The target is a PilZ domain-containing protein from Vibrionaceae.

Target sequence: MEQKKSQQQAQDTDQEEEEQKRSFFRLRYLEQDMPFIVCGNSTFKVCEVSEHGIRISVKDKVEPEEPVAGTIQFESGVWEIQGRTIRREEDELIIQLFQPIELKLINGEQLRLRRKYSRD

Starting nanobody sequence: QGQLVESGGGLVQPGGSLRLSCADAGDTFSKHTMAWYRQAPGKERELVARIFTNGVTYYADFVKGRFTISRDNAKSTLYLQMNSLKPEDTAMYYCAREDAKRGGPSRKYWGQGTRVTVSA

In silico complex, binder last:
Amino acid sequence: MEQKKSQQQAQDTDQEEEEQKRSFFRLRYLEQDMPFIVCGNSTFKVCEVSEHGIRISVKDKVEPEEPVAGTIQFESGVWEIQGRTIRREEDELIIQLFQPIELKLINGEQLRLRRKYSRD
Amino acid sequence: QGQLVESGGGLVQPGGSLRLSCADAGDTFSKHTMAWYRQAPGKERELVARIFTNGVTYYADFVKGRFTISRDNAKSTLYLQMNSLKPEDTAMYYCAREDAKRGGPSRKYWGQGTRVTVSA
Repeated sequence: MEQKKSQQQAQDTDQEEEEQKRSFFRLRYLEQDMPFIVCGNSTFKVCEVSEHGIRISVKDKVEPEEPVAGTIQFESGVWEIQGRTIRREEDELIIQLFQPIELKLINGEQLRLRRKYSRD
Repeated sequence: QGQLVESGGGLVQPGGSLRLSCADAGDTFSKHTMAWYRQAPGKERELVARIFTNGVTYYADFVKGRFTISRDNAKSTLYLQMNSLKPEDTAMYYCAREDAKRGGPSRKYWGQGTRVTVSA
């Protein structure tokens, strides 16, 4: 029990470190900074972006069709995505991307937001 | 792939207006995101405005409500209404058809450009 619990805690810590490494490139937007994604005739706010996933708001909206295909308009440029919905958390849809978003794009967004808010 | 032909550029005084047009000879205009870019001498091309297939628009910050992008899918034509022009708007203006690359940056097809000169 205690030995197994210690190994489980070590494995949980390793899993958490691995998730932190991936989440190093995870960007959560403030509502006023959220980009949008166009999926067919529908438009959604993008709450969070990472290399392998995005979160979109579906509050008071019909969820996009599967597979999710759309165009995200970032301040610095446009990015095409395809992915599948893996779960819904309240009004947010978590989408796993078939191909990752380039890290330099996510880093560029992060740097832009840091400059925007550190000036104040 | 159809050819993109821009028109409507010219010489105008500060505060003046111009309407740019971009005709797409192809038969798939309505299926593409369209955009206007500009390039001043010695500078990189920069986005001016983008219009998605569902009519959603995006404007670069420097536009500040002075320009309006629109599209007429029946005529396969993209427009840029430019009002309150300033000397810093002097540039070659390019129409772009943006084909989505699944999971990557959009592939762009350019016209030859139309020159806009704003001088006193």

All structures and effects described here are model predictions, and none has been tested by experiment.

## Design 1: G103N

Per the model, G103N probably impairs recognition severely relative to the parent, meaning the best design so far, here the starting nanobody. In the binder's CDR3 loop, Gly103 forms a backbone-to-backbone hydrogen bond with Glu80, on a target strand. The mutant cannot be placed reliably, so its contacts are unknown. Glycine may provide a backbone shape or close approach that asparagine cannot match.

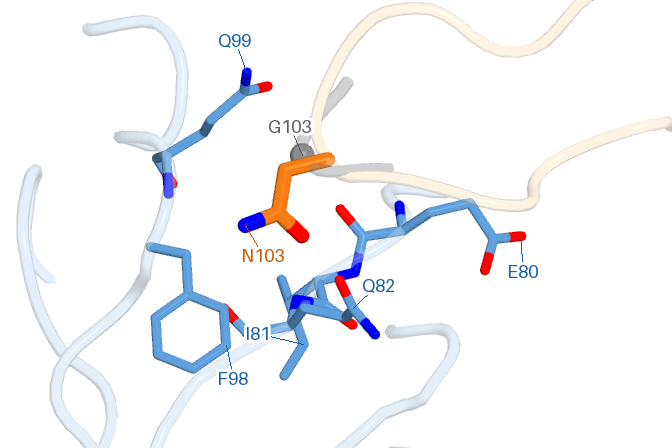
G103N laid onto the parent's pose, with the old residue gray, the new side chain orange, and target residues, including Glu80, Ile81 and Gln82, blue. Each close-up shows one of several predicted models, with close polar atoms joined by dashes; the text counts only contacts that most of the models share.

## Design 2: R102G

Our calculations indicate that R102G disfavors complex formation. Arg102, also in CDR3, rests against target Gln82, and the mutant has no clear binding mode. Glycine removes that side chain and may also loosen the loop.

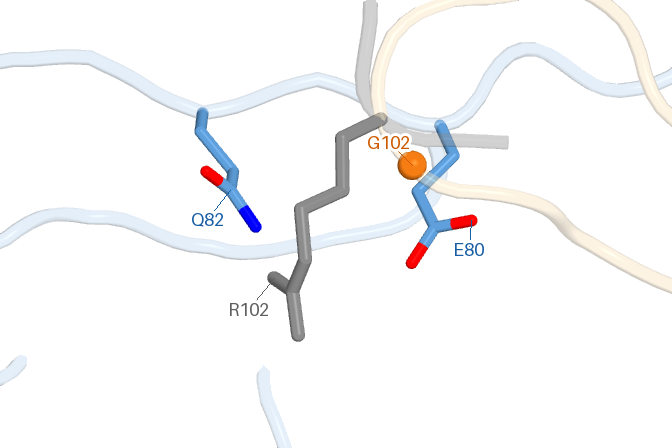
R102G beside target Glu80 and Gln82.

## Design 3: R50Y

With R50Y, predicted binding suffers greatly. The parent's Arg50, in CDR2, hydrogen-bonds to target Gln73 and lies against both Gln73 and Val78. No dependable complex emerges with tyrosine, whose rigid ring may hold its hydroxyl in the wrong place for that bond.

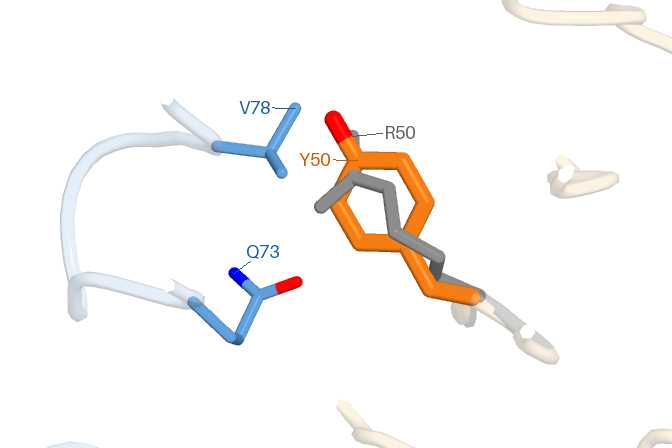
R50Y laid onto the parent's pose, near target Gln73 and Val78.

## Design 4: S106P

The model suggests that S106P sharply impairs recognition. Ser106 in CDR3 hydrogen-bonds to target Glu80, while the mutant's placement is uncertain. Proline has neither a hydroxyl nor a backbone NH to donate, and it restricts the backbone, so either lost bonding or a distorted loop could be responsible.

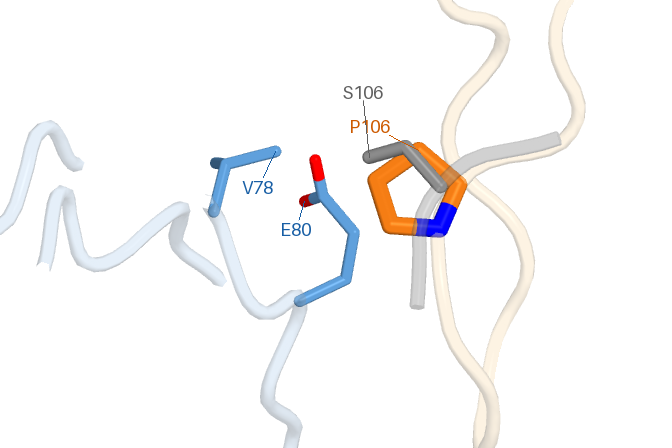
S106P superimposed on the parent's pose, with target Val78 and Glu80.

## Design 5: R50K

In our calculations, R50K strongly disfavors complex formation. Lysine keeps the charge of binder Arg50, yet yields no well-defined complex. Positive charge alone therefore seems insufficient, and the geometry of the hydrogen bond to target Gln73 may matter more.

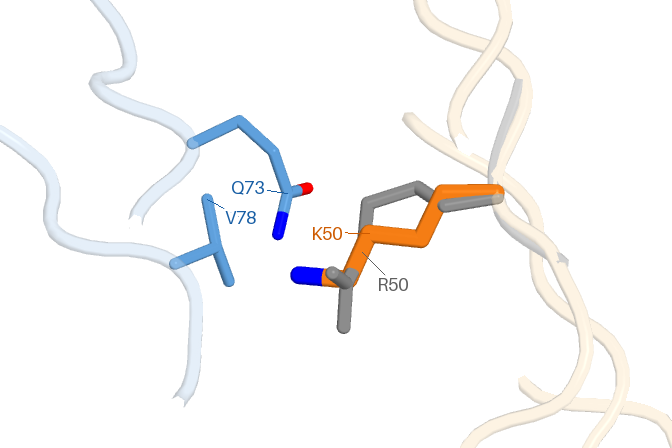
R50K overlaid on the parent's pose, beside target Gln73 and Val78.

## Design 6: K101F

Binding is predicted to suffer with K101F. Lys101 in CDR3 only grazes target Glu80, and the mutant's contacts cannot be assigned. A plausible reading is that an acidic neighbor favors a positive side chain over a nonpolar ring, even with little direct contact.

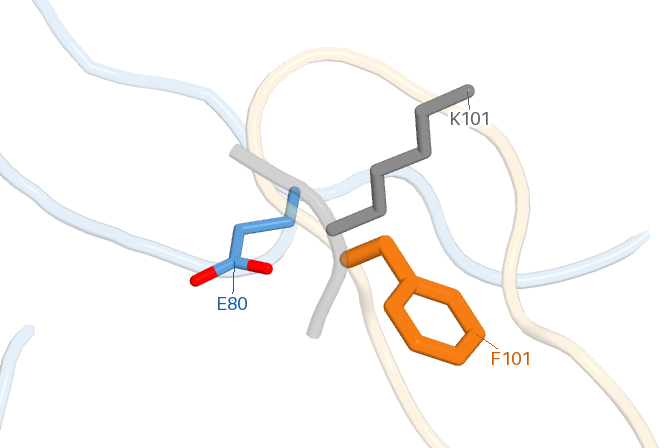
K101F next to target Glu80.

## Design 7: V56W

Per the model, V56W probably causes a large loss of recognition. Val56 in CDR2 sits against target Phe36. Tryptophan is also hydrophobic, but the mutant finds no convincing fit, which suggests too little room for its double ring.

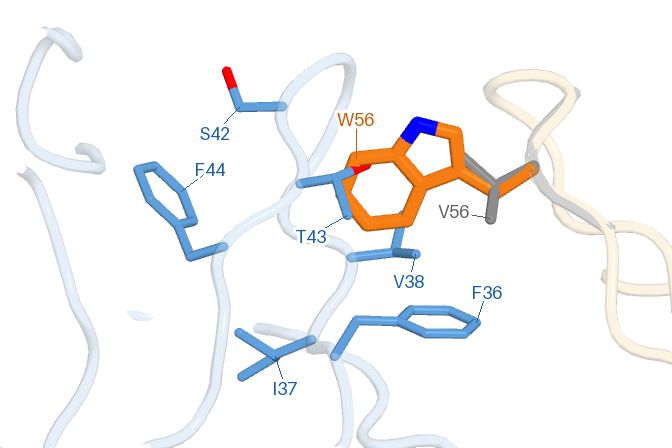
V56W laid onto the parent's pose, among target residues including Phe36, Val38 and Thr43.

## Design 8: T33S

Our calculations indicate that T33S works against complex formation. Thr33 in CDR1 makes no persistent contact with the target, and the serine variant cannot be positioned with confidence. The contacts do not explain the cost of losing this methyl group.

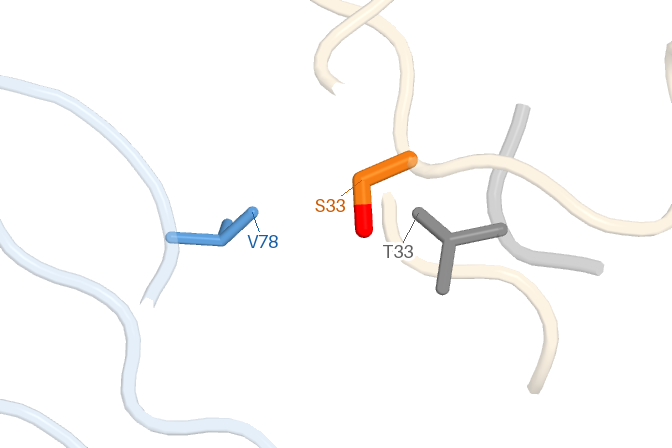
T33S shown with target Val78.

## Design 9: R50G

With R50G, computed binding falls steeply. Glycine leaves the binder no side chain here to meet target Gln73 or Val78, and the arrangement of the complex is unresolved. Losing the hydrogen bond and the packing together is a likely cause.

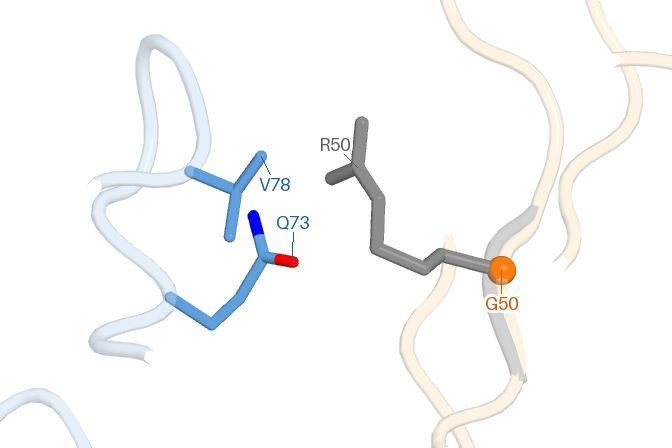
R50G superimposed on the parent's pose, near target Gln73 and Val78.

## Design 10: R50W

According to the model, R50W probably damages recognition badly. Tryptophan offers ample surface for target Val78, but no trustworthy pose results. Bulk apparently cannot stand in for the polar contact that binder Arg50 makes with target Gln73.

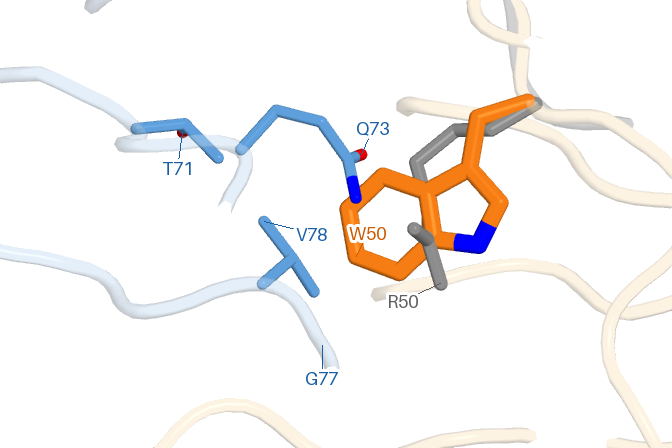
R50W overlaid on the parent's pose, with target Thr71, Gln73, Gly77 and Val78.

## Design 11: R50M

The calculations weigh heavily against complex formation with R50M. Methionine resembles the flexible stalk of binder Arg50, but its side chain cannot donate a hydrogen bond to target Gln73. The mutant has no settled placement, consistent with nonpolar packing being inadequate here.

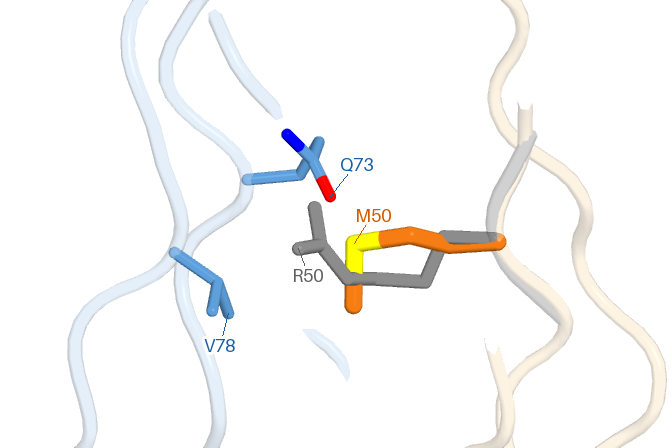
R50M laid onto the parent's pose, beside target Gln73 and Val78.

## Design 12: R102L

For R102L, predicted binding suffers. Where binder Arg102 touches target Gln82, leucine lies against Glu80, Ile81, Gln82 and Gln99.

The rest of the interface shifts too. Binder Arg50 gains contact with target Gly77 but loses its hydrogen bond to Gln73. Binder Asn54 trades its bond to target Thr43 for one to the backbone of Gly40. Binder Ser106 gains a bond to the backbone of target Val78, and binder Asp61 no longer sits near the like charge of target Glu75. The lost hydrogen bonds, or the lost arginine charge, may outweigh these gains: more contact need not make a better design.

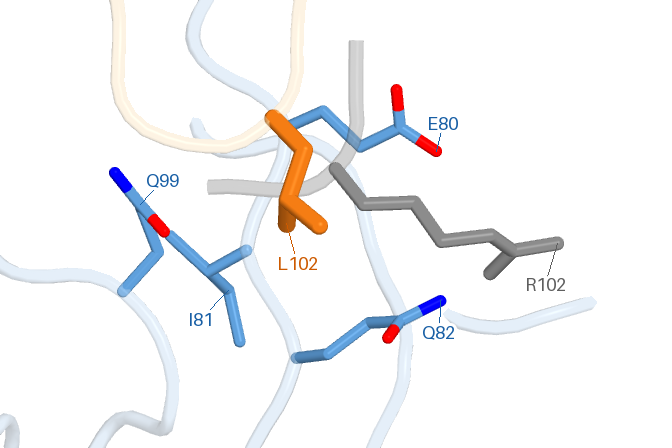
R102L among target Glu80, Ile81, Gln82 and Gln99.

## Design 13: Y58S

Per the model, Y58S probably impairs recognition severely. Tyr58 in CDR2 presses against target Phe36 and Gln73 and hydrogen-bonds to Glu75. The mutant's binding mode is unclear, but serine, despite its hydroxyl, is presumably too short to do either job.

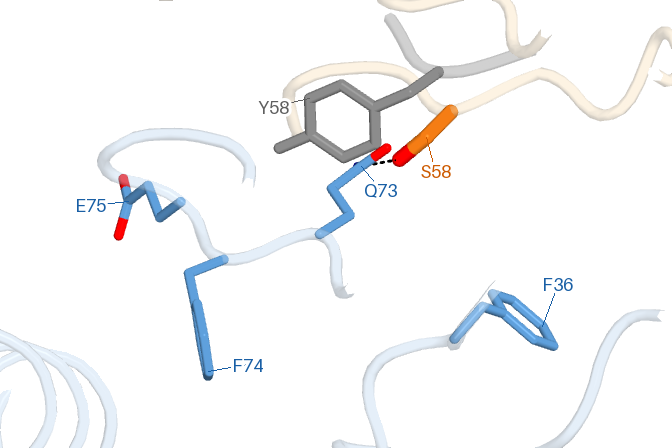
Y58S with target Phe36, Gln73, Phe74 and Glu75.

## Design 14: V56Y

Our calculations indicate that V56Y strongly disfavors complex formation. As with tryptophan, no reliable complex emerges when a large ring replaces the binder's compact valine beside target Phe36. Both results point to limited space, even though the neighbor is aromatic.

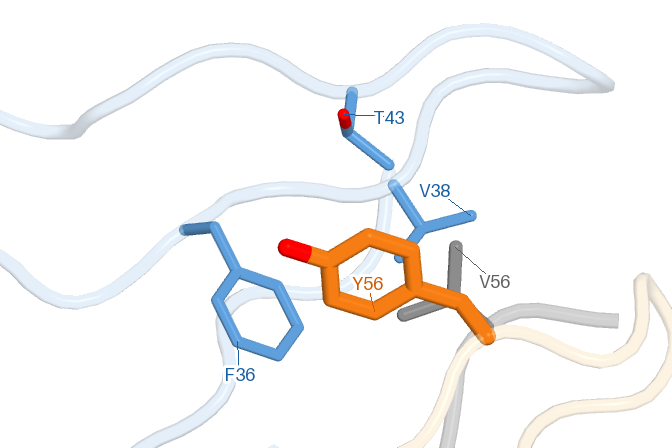
V56Y near target Phe36, Val38 and Thr43.

## Design 15: R50H

With R50H, binding is expected to weaken greatly. Histidine can form hydrogen bonds, yet this mutant also lacks a credible pose. Its ring may be unable to present a polar group to target Gln73 at a suitable angle, as binder Arg50 does.

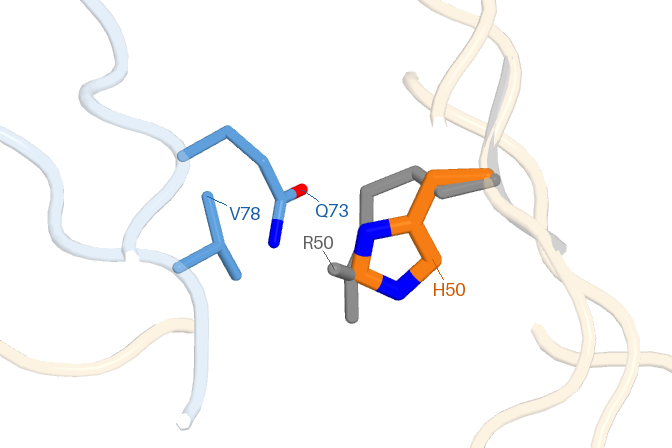
R50H superimposed on the parent's pose, with target Gln73 and Val78.

## Design 16: R50N

Per the model, R50N probably leaves recognition about intact. Binder Asn50 keeps the hydrogen bond to target Gln73, although arginine's packing against Gln73 and Val78 is gone. This suggests that a well-placed polar group matters more here than length or charge. With no clear gain, the mutation is not carried forward, and the starting nanobody remains the parent.

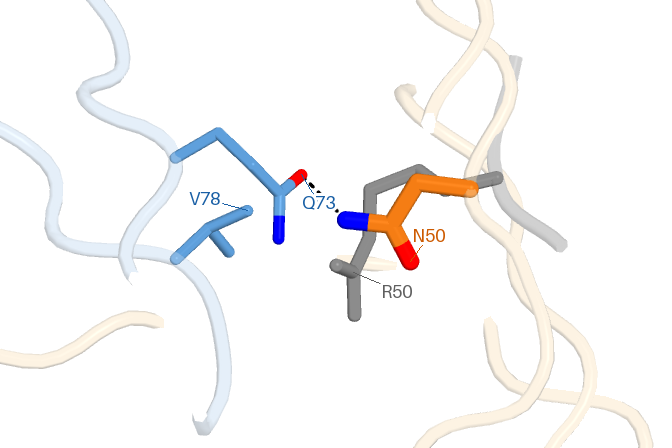
R50N beside target Gln73 and Val78.

## Design 17: V56T

Our calculations indicate that V56T favors complex formation. Binder Thr56 retains valine's contact with target Phe36 and adds a hydrogen bond to target Thr43. Threonine has nearly valine's shape, with a hydroxyl in place of one methyl, so the gain plausibly comes from adding a bond without adding bulk. This design becomes the parent.

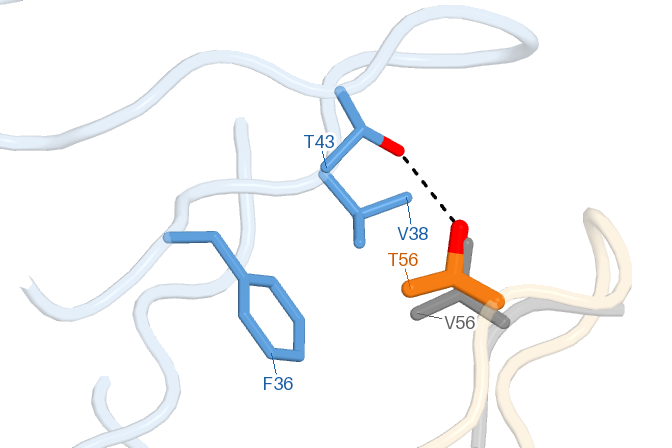
V56T with target Phe36, Val38 and Thr43.

## Design 18: K101R

When K101R is added to the V56T parent, predicted binding improves greatly. Whereas binder Lys101 merely brushes target Glu80, Arg101 settles against it. Binder Ser106 also gains packing with Glu80 while binder Ala100 loses it, and binder Thr56 now reaches target Val38.

Lysine and arginine are both positive, so charge alone cannot explain the gain. Arginine's broad guanidinium group may fit the glutamate better while keeping the attraction that phenylalanine lacks. The mutation is kept.

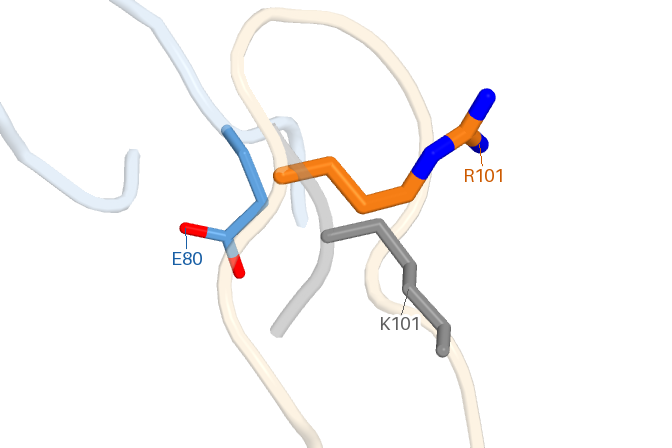
K101R next to target Glu80.

## What the target wants

The best design carries V56T and K101R, and is predicted to bind far better than the starting nanobody, with a confidently modelled interface.

Final sequence: QGQLVESGGGLVQPGGSLRLSCADAGDTFSKHTMAWYRQAPGKERELVARIFTNGTTYYADFVKGRFTISRDNAKSTLYLQMNSLKPEDTAMYYCAREDARRGGPSRKYWGQGTRVTVSA

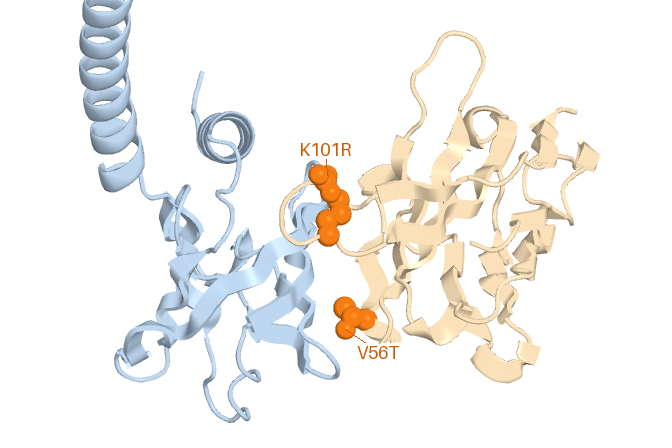
The final complex, with the target pale blue, the binder pale orange, and the side chains changed by V56T and K101R as orange spheres.

In CDR2, the predictions favor close packing combined with well-placed hydrogen bonds. Position 50 needs a partner for target Gln73, which among the residues tried means arginine or asparagine. Position 56 prefers a compact threonine that meets target Phe36, Val38 and Thr43, and Tyr58 supplies a ring for target Phe36 and a bond to Glu75. Binder Phe52 covers target Phe36, Val38 and Thr71, and binder Asn54 bonds to target Thr43, though neither position is varied here.

In CDR3, the predictions favor a loop organized around target Glu80, with packing from Arg101, a backbone bond from Gly104 and a hydrogen bond from Ser106. Glycine is retained at 103, Arg102 lies against target Gln82, and Pro105 against target Trp79.

The predictions argue against large rings at binder position 56, phenylalanine at 101, glycine or leucine at 102, asparagine at 103, proline at 106, and shrinking Thr33 or Tyr58 to serine. They favor conservative changes that preserve a side chain's shape or charge while adding a contact.